Researcher: The target is the phage transcriptional regulator AlpA, from Burkholderiaceae.

Target sequence: MANKSTPTEARLVLPQDGVSRFTQIAAFLPFSRETWRKLVRDGKAPQPIRIGDRCTVWKNADIHAWLASPNTYQVN

Starting antibody Fv: VH: QVQLQQSGTELVMPGASVKMSCKASGYTSKFYSIHWVKQRPGQGLEWIGSILPANGKTSHNEKFKGKATLTVDESSSTAYMQLSSLTSEDSAVYFCSRMLVFTGYFDYWGQGTSVTVSS VL: DIVLTQSPAILSVSPGERVSFSCRASQNIENYLHWYQQRTNESPRLIIKYASELVSGIPSRFSGSGSGTDFTLSINSVESEDIADYYCQQGAYYPVTFGGGTKLELK

Folding the sequences together gives this model.
């Protein structure tokens, strides 16, 4: 959705506030969903928020903080 | 400290190609894409395209598809732009700059590479 | 493509005066409008991000305002070191676009 390389009118930003699903984040991540899940499980990426049974999101503020310093990011 | 060190001035013939470089240092996050921006003398700024070093994914301004080819050597932290089929309209200063993905702004810029296309 | 229209093309002022730079976007870009200063023979330098956030190290005499389509950069008391070209840039949508620039000069 927002992750495709298109020539016109495609969004290139993730909002600073609110939440996003993995598919909204994925175009900018250099690794698979499984790698992301491992990073989250190991506390090396932002922890998700579950909304009901089927909806997992991440706070956009946490994603931005992680992107700026991914090698030193720690949950806690 | 963050640095984007660009290659030197290019004097080239019409119809030729040129390849310039942008070496990144002073930061470790692989989520900074490298962007290229054209500035003709006395003119404003025009975005050419970008590349994410971590996976080689590119985006291009339609105006520069076929003109500009963006690549990266991840092992040396160096991004490259090749301009093909040069004309006098390609004479400009070309900047590289970085953008943390999702943010939309350019926080650090290289010093620019001047390209002059002459007969 | 999103067009950014900067006006005026040239601002001529005396030291100590307040100046304002206008940037208008052809469609709603929320707050994803950023301002750059470019002195003669230098690279652009980010001064304001997200319409109004002053970048660390930029003098407090610089400020930015606006959202949506109308944006303003202000210098509340111009100094000689502020002589430069000023550009707005949107980063909300591909392709990234810049305004045509406003040249600040001293009388």
């Amino acid at each position: 959705m927002a992750n495709k390389s298109t020539p016109t009118e495609a969004r290139l930003v993730l909002p600073q506030d609110g939440v996003s699903r993995f598919t909204q984040i994925a175009a900018f991540l250099p690794f698979s969903r499984e790698t992301w899940r491992k990073l989250v499980r190991d506390g090396k990426a932002p922890q998700p928020i579950r909304i009901g049974d089927r909806c997992t999101v991440w706070k956009n503020a946490d994603i931005h903080a992680w992107l700026a310093s991914p090698n030193t990011y720690q949950v806690n | 400290q963050v640095q984007l060190q660009q290659s030197g001035t290019e004097l080239v013939m019409p119809g030729a190609s040129v390849k310039m470089s942008c070496k990144a240092s002073g930061y470790t996050s692989k989520f900074y894409s490298i962007h290229w921006v054209k500035q003709r003398p006395g003119q404003g700024l025009e975005w050419i395209g970008s590349i994410l070093p971590a996976n080689g994914k590119t985006s291009h301004n339609e105006k520069f598809k076929g003109k500009a080819t963006l690549t990266v050597d991840e092992s040396s932290s160096t991004a490259y732009m090749q301009l093909s089929s040069l004309t006098s309209e390609d004479s400009a200063v070309y900047f590289c700059s970085r953008m943390l993905v999702f943010t939309g702004y350019f926080d650090y810029w290289g010093q620019g590479t001047s390209v002059t296309v002459s007969s | 493509d999103i067009v950014l229209t900067q006006s005026p093309a040239i601002l001529s002022v005396s030291p100590g005066e307040r100046v304002s730079f206008s940037c208008r976007a052809s469609q709603n870009i929320e707050n994803y409008l950023h301002w750059y200063q470019q002195r003669t023979n230098e690279s652009p330098r980010l001064i304001i991000k997200y319409a109004s956030e002053l970048v660390s190290g930029i003098p407090s005499r610089f400020s930015g305002s606006g959202s949506g389509t109308d944006f303003t950069l202000s210098i509340n008391s111009v100094e000689s070191e502020d002589i430069a070209d000023y550009y707005c840039q949107q980063g909300a949508y591909y392709p990234v676009t810049f305004g045509g620039g406003t040249k600040l000069e001293l009388k």

Modeller: Every structure and outcome here is a computed prediction, untested by experiment.

Researcher: Numbering each chain sequentially, what comes of heavy p.Phe102Val with light p.Glu30Asp/p.Tyr32Ala/p.Tyr94Trp?

Modeller: This design is predicted to bind more tightly and becomes the baseline. Heavy Val102 keeps the backbone hydrogen bond to target Leu14 and packs against Leu14, Phe28, His64 and Leu67, giving up Val13, Ile25 and Ile63. Light Asp30 preserves the salt bridge to target Arg11, while Ala32 loses Val13. Light Trp94 keeps target Ala10 and Leu12 but leaves Arg11. This design alone cannot apportion the credit.

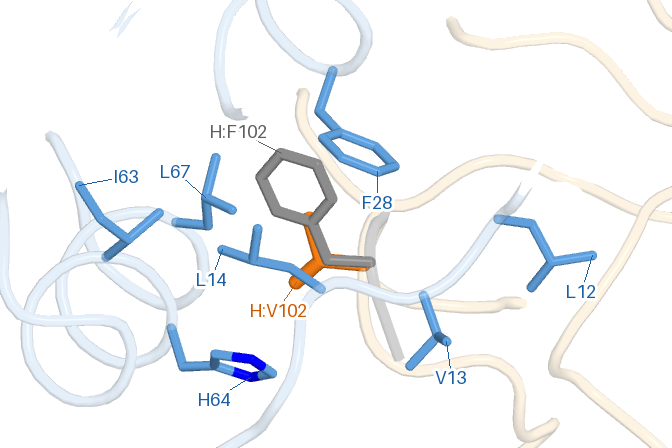
Heavy p.Phe102Val near target Leu14, Phe28, His64 and Leu67, with the old side chain gray, the new one orange and target residues blue. Dashes in these pictures mark polar contacts in a single prediction; a bond that most other predictions lack is treated as absent in the text.

Researcher: What about heavy p.Gly104His with light p.Tyr50Pro/p.Gly91Ser/p.Tyr93Phe?

Modeller: The calculation strongly disfavors it. Heavy His104 and light Ser91 gain hydrogen bonds to target Arg11, but light Phe93 lacks the hydroxyl to keep its own, and light Pro50 loses target Gln16. Heavy Met99 also leaves target Leu12. Replacing the glycines may crowd this region, though no edit is isolated.

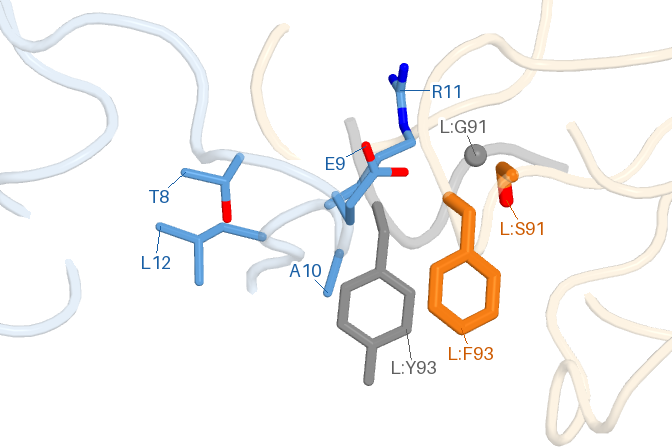
Light p.Gly91Ser/p.Tyr93Phe beside target Glu9, Ala10, Arg11 and Leu12.

Researcher: And heavy p.Leu100Phe alone?

Modeller: Predicted binding is much weaker. Heavy Leu100 packs against target Leu67 and Ala68, whereas phenylalanine reaches only Leu67. Heavy Ser29 also loses its hydrogen bond to the target's Leu67 backbone and its contact with Pro70. The ring seems to fit this helix poorly enough to unsettle neighboring contacts.

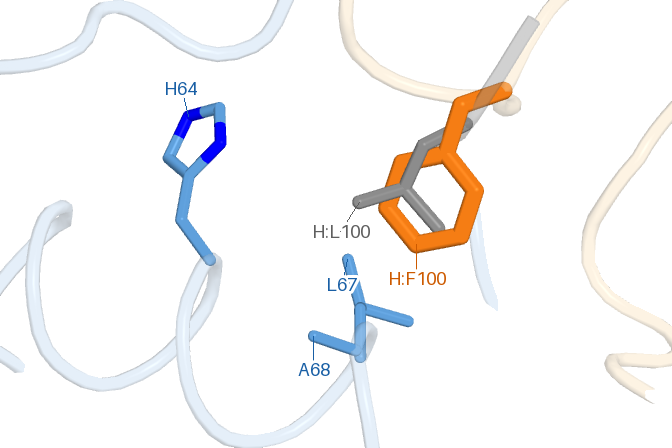
Heavy p.Leu100Phe beside target His64, Leu67 and Ala68.

Researcher: How does heavy p.Thr103Val with light p.Tyr93His fare?

Modeller: The prediction is essentially unchanged, so the baseline stays. Either residue at heavy 103 only grazes the target. Light His93 still packs against target Arg11 but loses the hydrogen bond to it and the Glu9 contact, suggesting that these are dispensable here.

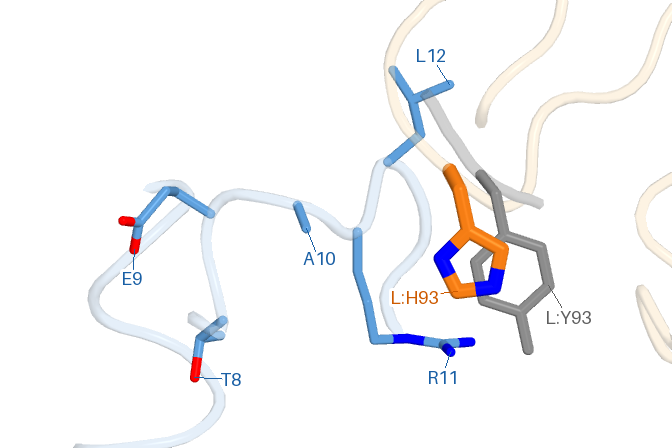
Light p.Tyr93His near target Glu9, Ala10 and Arg11.

Researcher: Next is heavy p.Tyr32Arg/p.Leu100Thr/p.Val101Ile with light p.Asp30Glu.

Modeller: It is predicted to bind more weakly. Heavy Arg32 adds hydrogen bonds to the target backbone at Leu67 and Ala68, heavy Ile101 reaches target Phe28, and light Glu30 retains the salt bridge. However, the smaller, polar heavy Thr100 loses target Ala68, and the heavy Ser29 hydrogen bond disappears again. Those losses may outweigh the additions.

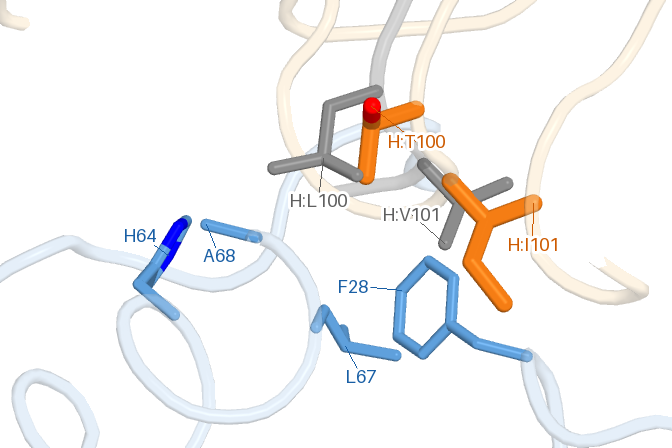
Heavy p.Leu100Thr/p.Val101Ile near target Phe28, Leu67 and Ala68.

Researcher: What does heavy p.Tyr32Phe with light p.Tyr50Leu do?

Modeller: The calculation disfavors it. Heavy 32 still only brushes target Ala68, and light 50 still packs against target Gln16. Both edits remove a hydroxyl, but the contacts do not explain the decline.

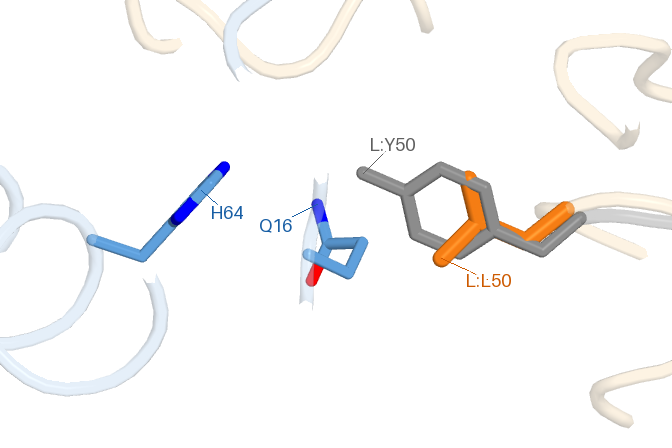
Light p.Tyr50Leu near target Gln16 and His64.

Researcher: And heavy p.Leu100Gly with light p.Glu53Thr?

Modeller: This pair is predicted to bind far more weakly. Glycine has no side chain to cover target Leu67 and Ala68, and heavy Ser29 again loses its hold. The shorter light Thr53 also drops a hydrogen bond to target Gln16, so either edit could contribute.

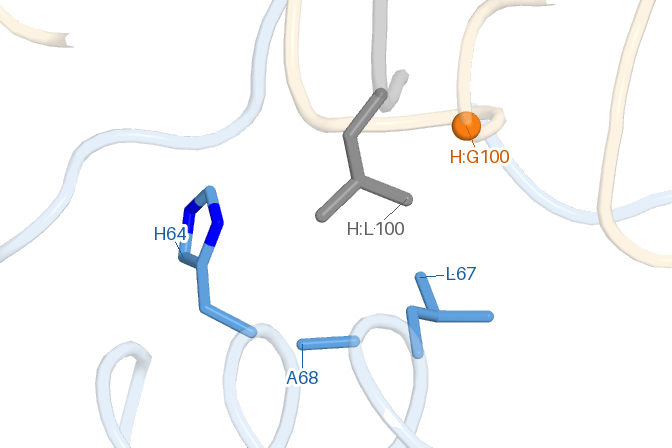
Heavy p.Leu100Gly beside target His64, Leu67 and Ala68.

Researcher: What happens with the reversion heavy p.Val102Phe alone?

Modeller: It is strongly disfavored by the calculation. The ring keeps the backbone bond to target Leu14 and reaches Ile25 and Ile63, but loses His64, while heavy Asn55 leaves target Pro30. This isolates valine as the preferred residue in this baseline. Its compact shape may seat the loop better, even though phenylalanine reaches further.

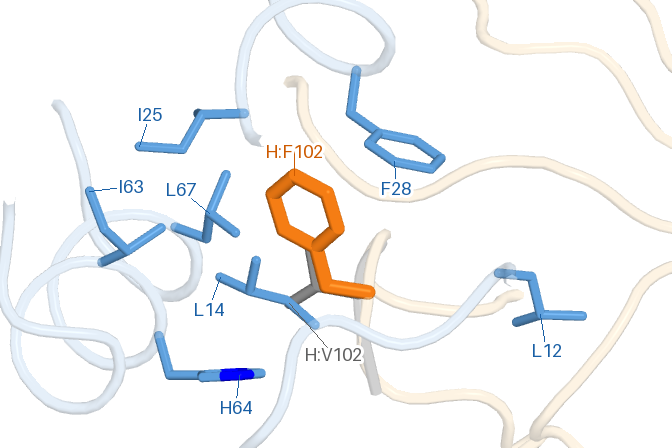
Heavy p.Val102Phe among target Leu14, Ile25, Phe28, Ile63, His64 and Leu67.

Researcher: Suppose it comes in a set, heavy p.Lys30Met/p.Val102Phe with light p.Asp30Glu/p.Trp94Tyr?

Modeller: Weaker binding is predicted, and the antibody shifts on the target. Heavy Met30 gains target Phe31, heavy Phe102 again lacks His64, and light Glu30 keeps its salt bridge. Light Tyr94 picks up target Arg11 but loses the backbone bond to Ala10. Heavy Ser29 and Leu100 also lose contacts, so the added packing seems to come at the expense of existing anchors.

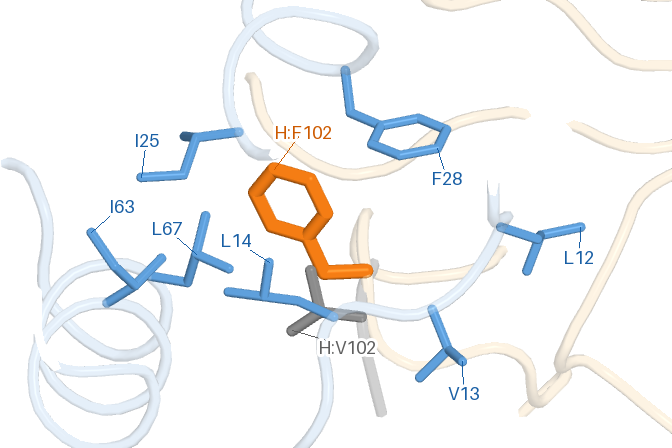
Heavy p.Val102Phe near target Leu14, Ile25, Phe28, Ile63 and Leu67.

Researcher: How about heavy p.Asn55Trp with light p.Asp30Tyr?

Modeller: The calculation favors this design, and it becomes the baseline. Heavy Asn55 meets only target Pro30, while tryptophan covers Pro30 and Phe31. Heavy Leu52 replaces Ala54 against that proline. Light Tyr30 gives up the salt bridge to target Arg11, and light Tyr93 loses its hydrogen bond there. Burying the nonpolar loop plausibly outweighs those losses, though the edits are not separated.

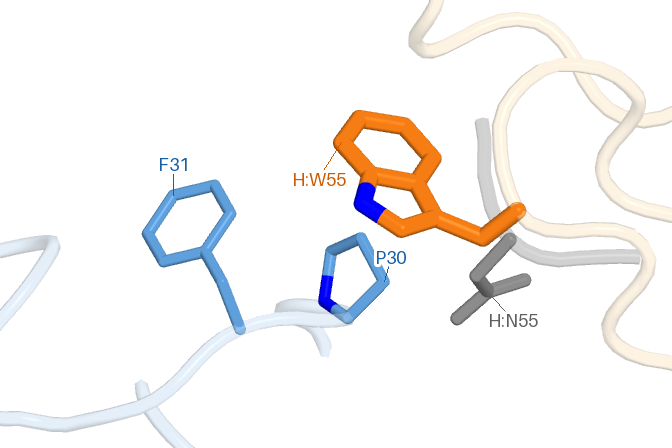
Heavy p.Asn55Trp beside target Pro30 and Phe31.

Researcher: What does light p.Val96Pro do?

Modeller: It is predicted to bind more tightly and is carried into the baseline. Valine scarcely reaches target Leu12, whereas proline packs against it. The compact ring probably suits that hydrophobic side chain and may also steady the light CDR3 loop.

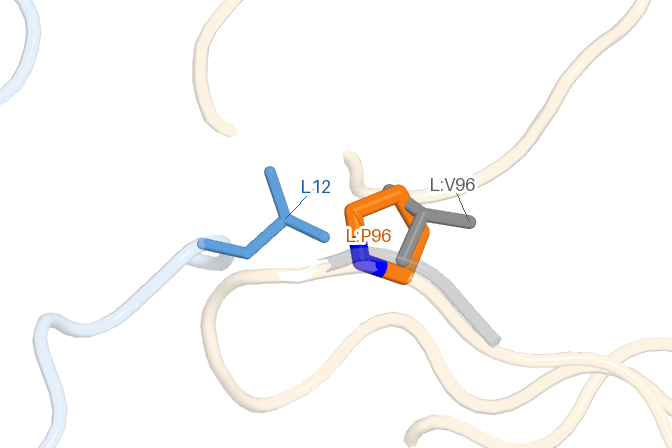
Light p.Val96Pro beside target Leu12.

Researcher: And light p.Tyr50Asn?

Modeller: The calculation is about neutral, and the baseline keeps tyrosine. Packing against target Gln16 gives way to a hydrogen bond with it, apparently an even trade for this polar partner.

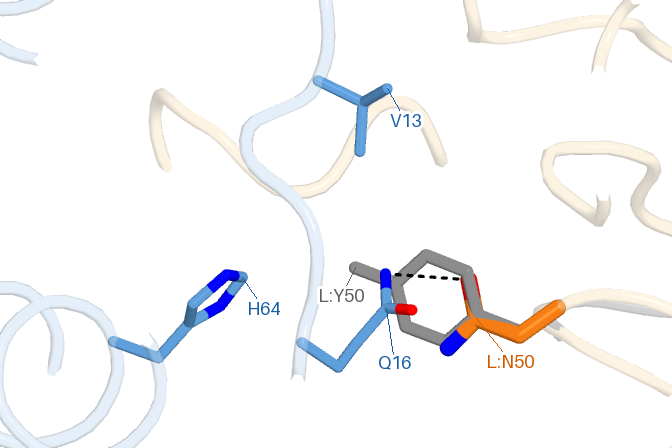
Light p.Tyr50Asn near target Val13, Gln16 and His64.

Researcher: What of heavy p.Leu52Arg/p.Leu100Asn/p.Val101Met with light p.Gly91Ala?

Modeller: Much weaker binding is predicted. Heavy Arg52 trades packing on target Pro30 for a hydrogen bond to the Ala27 backbone. Heavy Asn100 and Met101 no longer pack against target Leu67, and heavy Ser29 lets go too. Light 91 remains marginal. Lost hydrophobic contact is a likely cause, without any one edit being singled out.

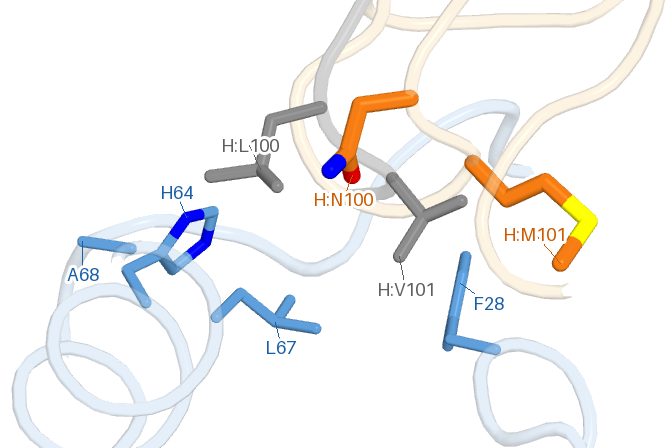
Heavy p.Leu100Asn/p.Val101Met near target Phe28, Leu67 and Ala68.

Researcher: Next comes heavy p.Met99Gly with light p.Trp94Tyr.

Modeller: The calculation heavily disfavors the pair. Glycine removes the methionine's packing against target Leu12. Light Tyr94 keeps the tryptophan's contacts and adds target Arg11, which makes the gap beside Leu12 the likelier, though unproven, cause.

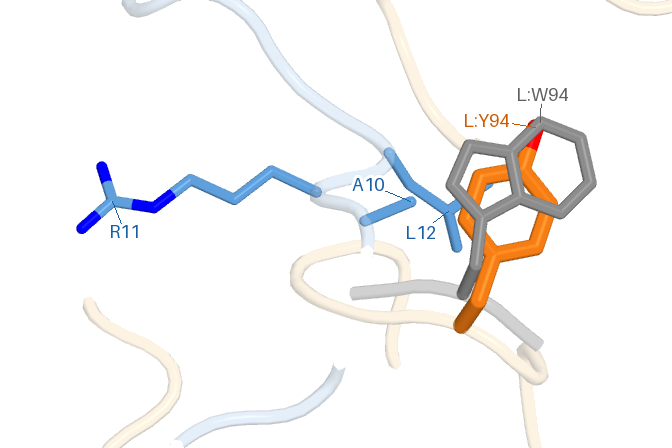
Light p.Trp94Tyr along target Ala10, Arg11 and Leu12.

Researcher: How does light p.Pro96Tyr compare?

Modeller: It is predicted to bind much more weakly. Tyrosine still touches target Leu12, but heavy Met99 loses that residue, and light Trp94 loses its packing and backbone bond with target Ala10. Despite gains elsewhere, the larger ring appears to displace its neighbors.

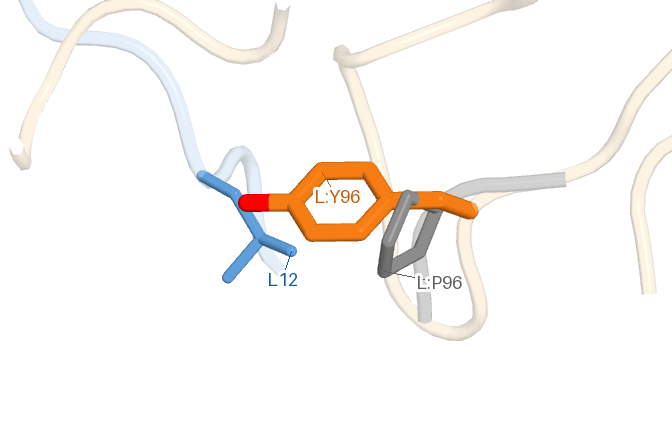
Light p.Pro96Tyr beside target Leu12.

Researcher: And heavy p.Ser29Met/p.Lys57Ser with light p.Trp94Ile/p.Pro96Tyr?

Modeller: This is strongly disfavored by the calculation, which finds no reliable placement on the target, so new contacts cannot be read. The edits remove heavy Ser29, which bonds to target Leu67, and the light residues lining target Ala10 and Leu12. Heavy Lys57 is only peripheral. Light Tyr96 is already unfavorable alone, but the others' shares are unknown.

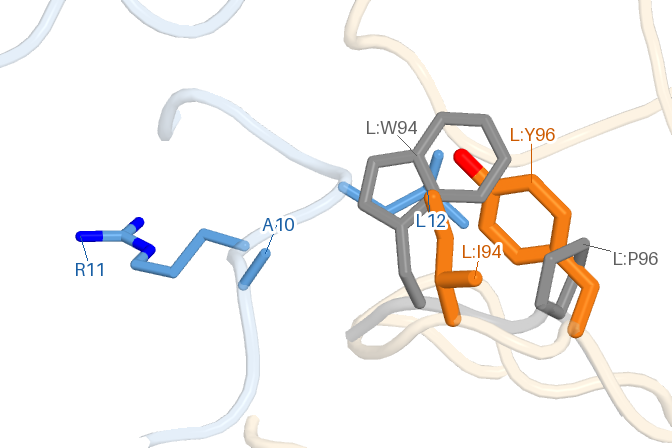
Light p.Trp94Ile/p.Pro96Tyr near target Ala10, Arg11 and Leu12, with the variant overlaid on the baseline's pose.

Researcher: What about heavy p.Leu100Val?

Modeller: Predicted binding is weaker. Valine keeps target Leu67 but misses Ala68. Heavy Ser29 loses its hydrogen bond, and both it and heavy Phe31 leave target Pro70. A new bond from heavy Trp55 to the target's Pro30 backbone does not compensate. Hydrophobicity alone seems insufficient without leucine's length and shape.

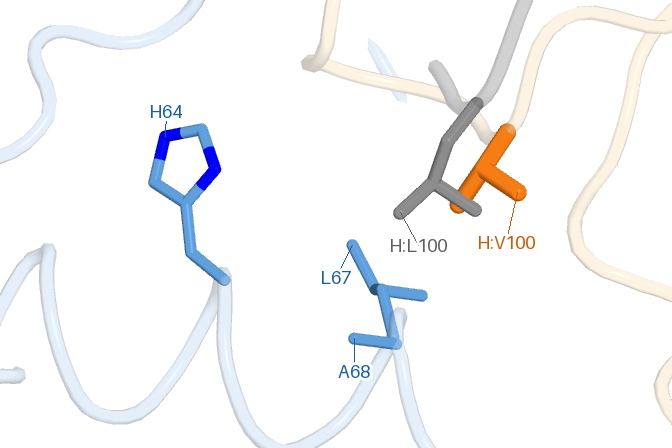
Heavy p.Leu100Val beside target His64, Leu67 and Ala68.

Researcher: Which design is best overall?

Modeller: The baseline carrying heavy p.Asn55Trp/p.Phe102Val and light p.Glu30Tyr/p.Tyr32Ala/p.Tyr94Trp/p.Val96Pro relative to the start. It is predicted to bind far more tightly than the starting antibody, with a confidently modelled interface.

Final sequence: VH: QVQLQQSGTELVMPGASVKMSCKASGYTSKFYSIHWVKQRPGQGLEWIGSILPAWGKTSHNEKFKGKATLTVDESSSTAYMQLSSLTSEDSAVYFCSRMLVVTGYFDYWGQGTSVTVSS VL: DIVLTQSPAILSVSPGERVSFSCRASQNIYNALHWYQQRTNESPRLIIKYASELVSGIPSRFSGSGSGTDFTLSINSVESEDIADYYCQQGAYWPPTFGGGTKLELK

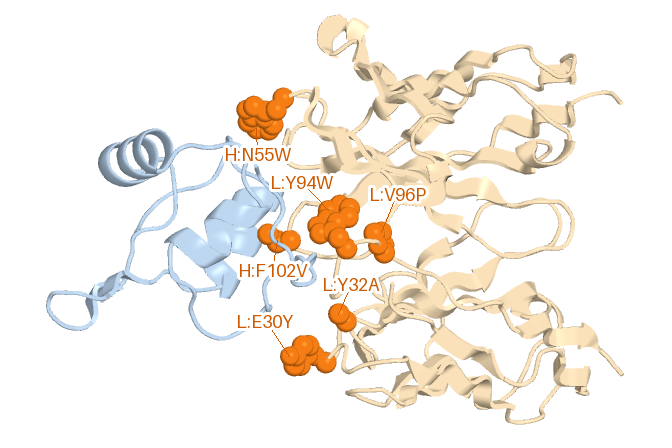
The final complex, with the target pale blue, the binder pale orange and side chains that differ from the start as orange spheres.

Researcher: So what does this target want from a binder?

Modeller: The predictions favor closely fitted hydrophobic side chains around backbone hydrogen bonds. At the target helix bearing Leu67 and Ala68, they favor leucine at heavy 100, with heavy Ser29, Phe31 and Val101 alongside. Every design replacing that leucine fares worse and loses the Ser29 bond. Heavy 102 prefers valine to phenylalanine between target Leu14, Phe28, His64 and Leu67.

Target Leu12 is best served by heavy Met99 and a compact proline at light 96, while light Ala92 and Trp94 bond to the backbone of that target segment. A large ring appears welcome at heavy 55, over target Pro30 and Phe31. Beside target Gln16, light 50 accepts tyrosine or asparagine, and the salt bridge to target Arg11 appears expendable.

The predictions argue against aromatic rings at heavy 100, heavy 102 and light 96, against stripping heavy 99 or 100 down to glycine, and against adding hydrogen bonds at the cost of hydrophobic packing.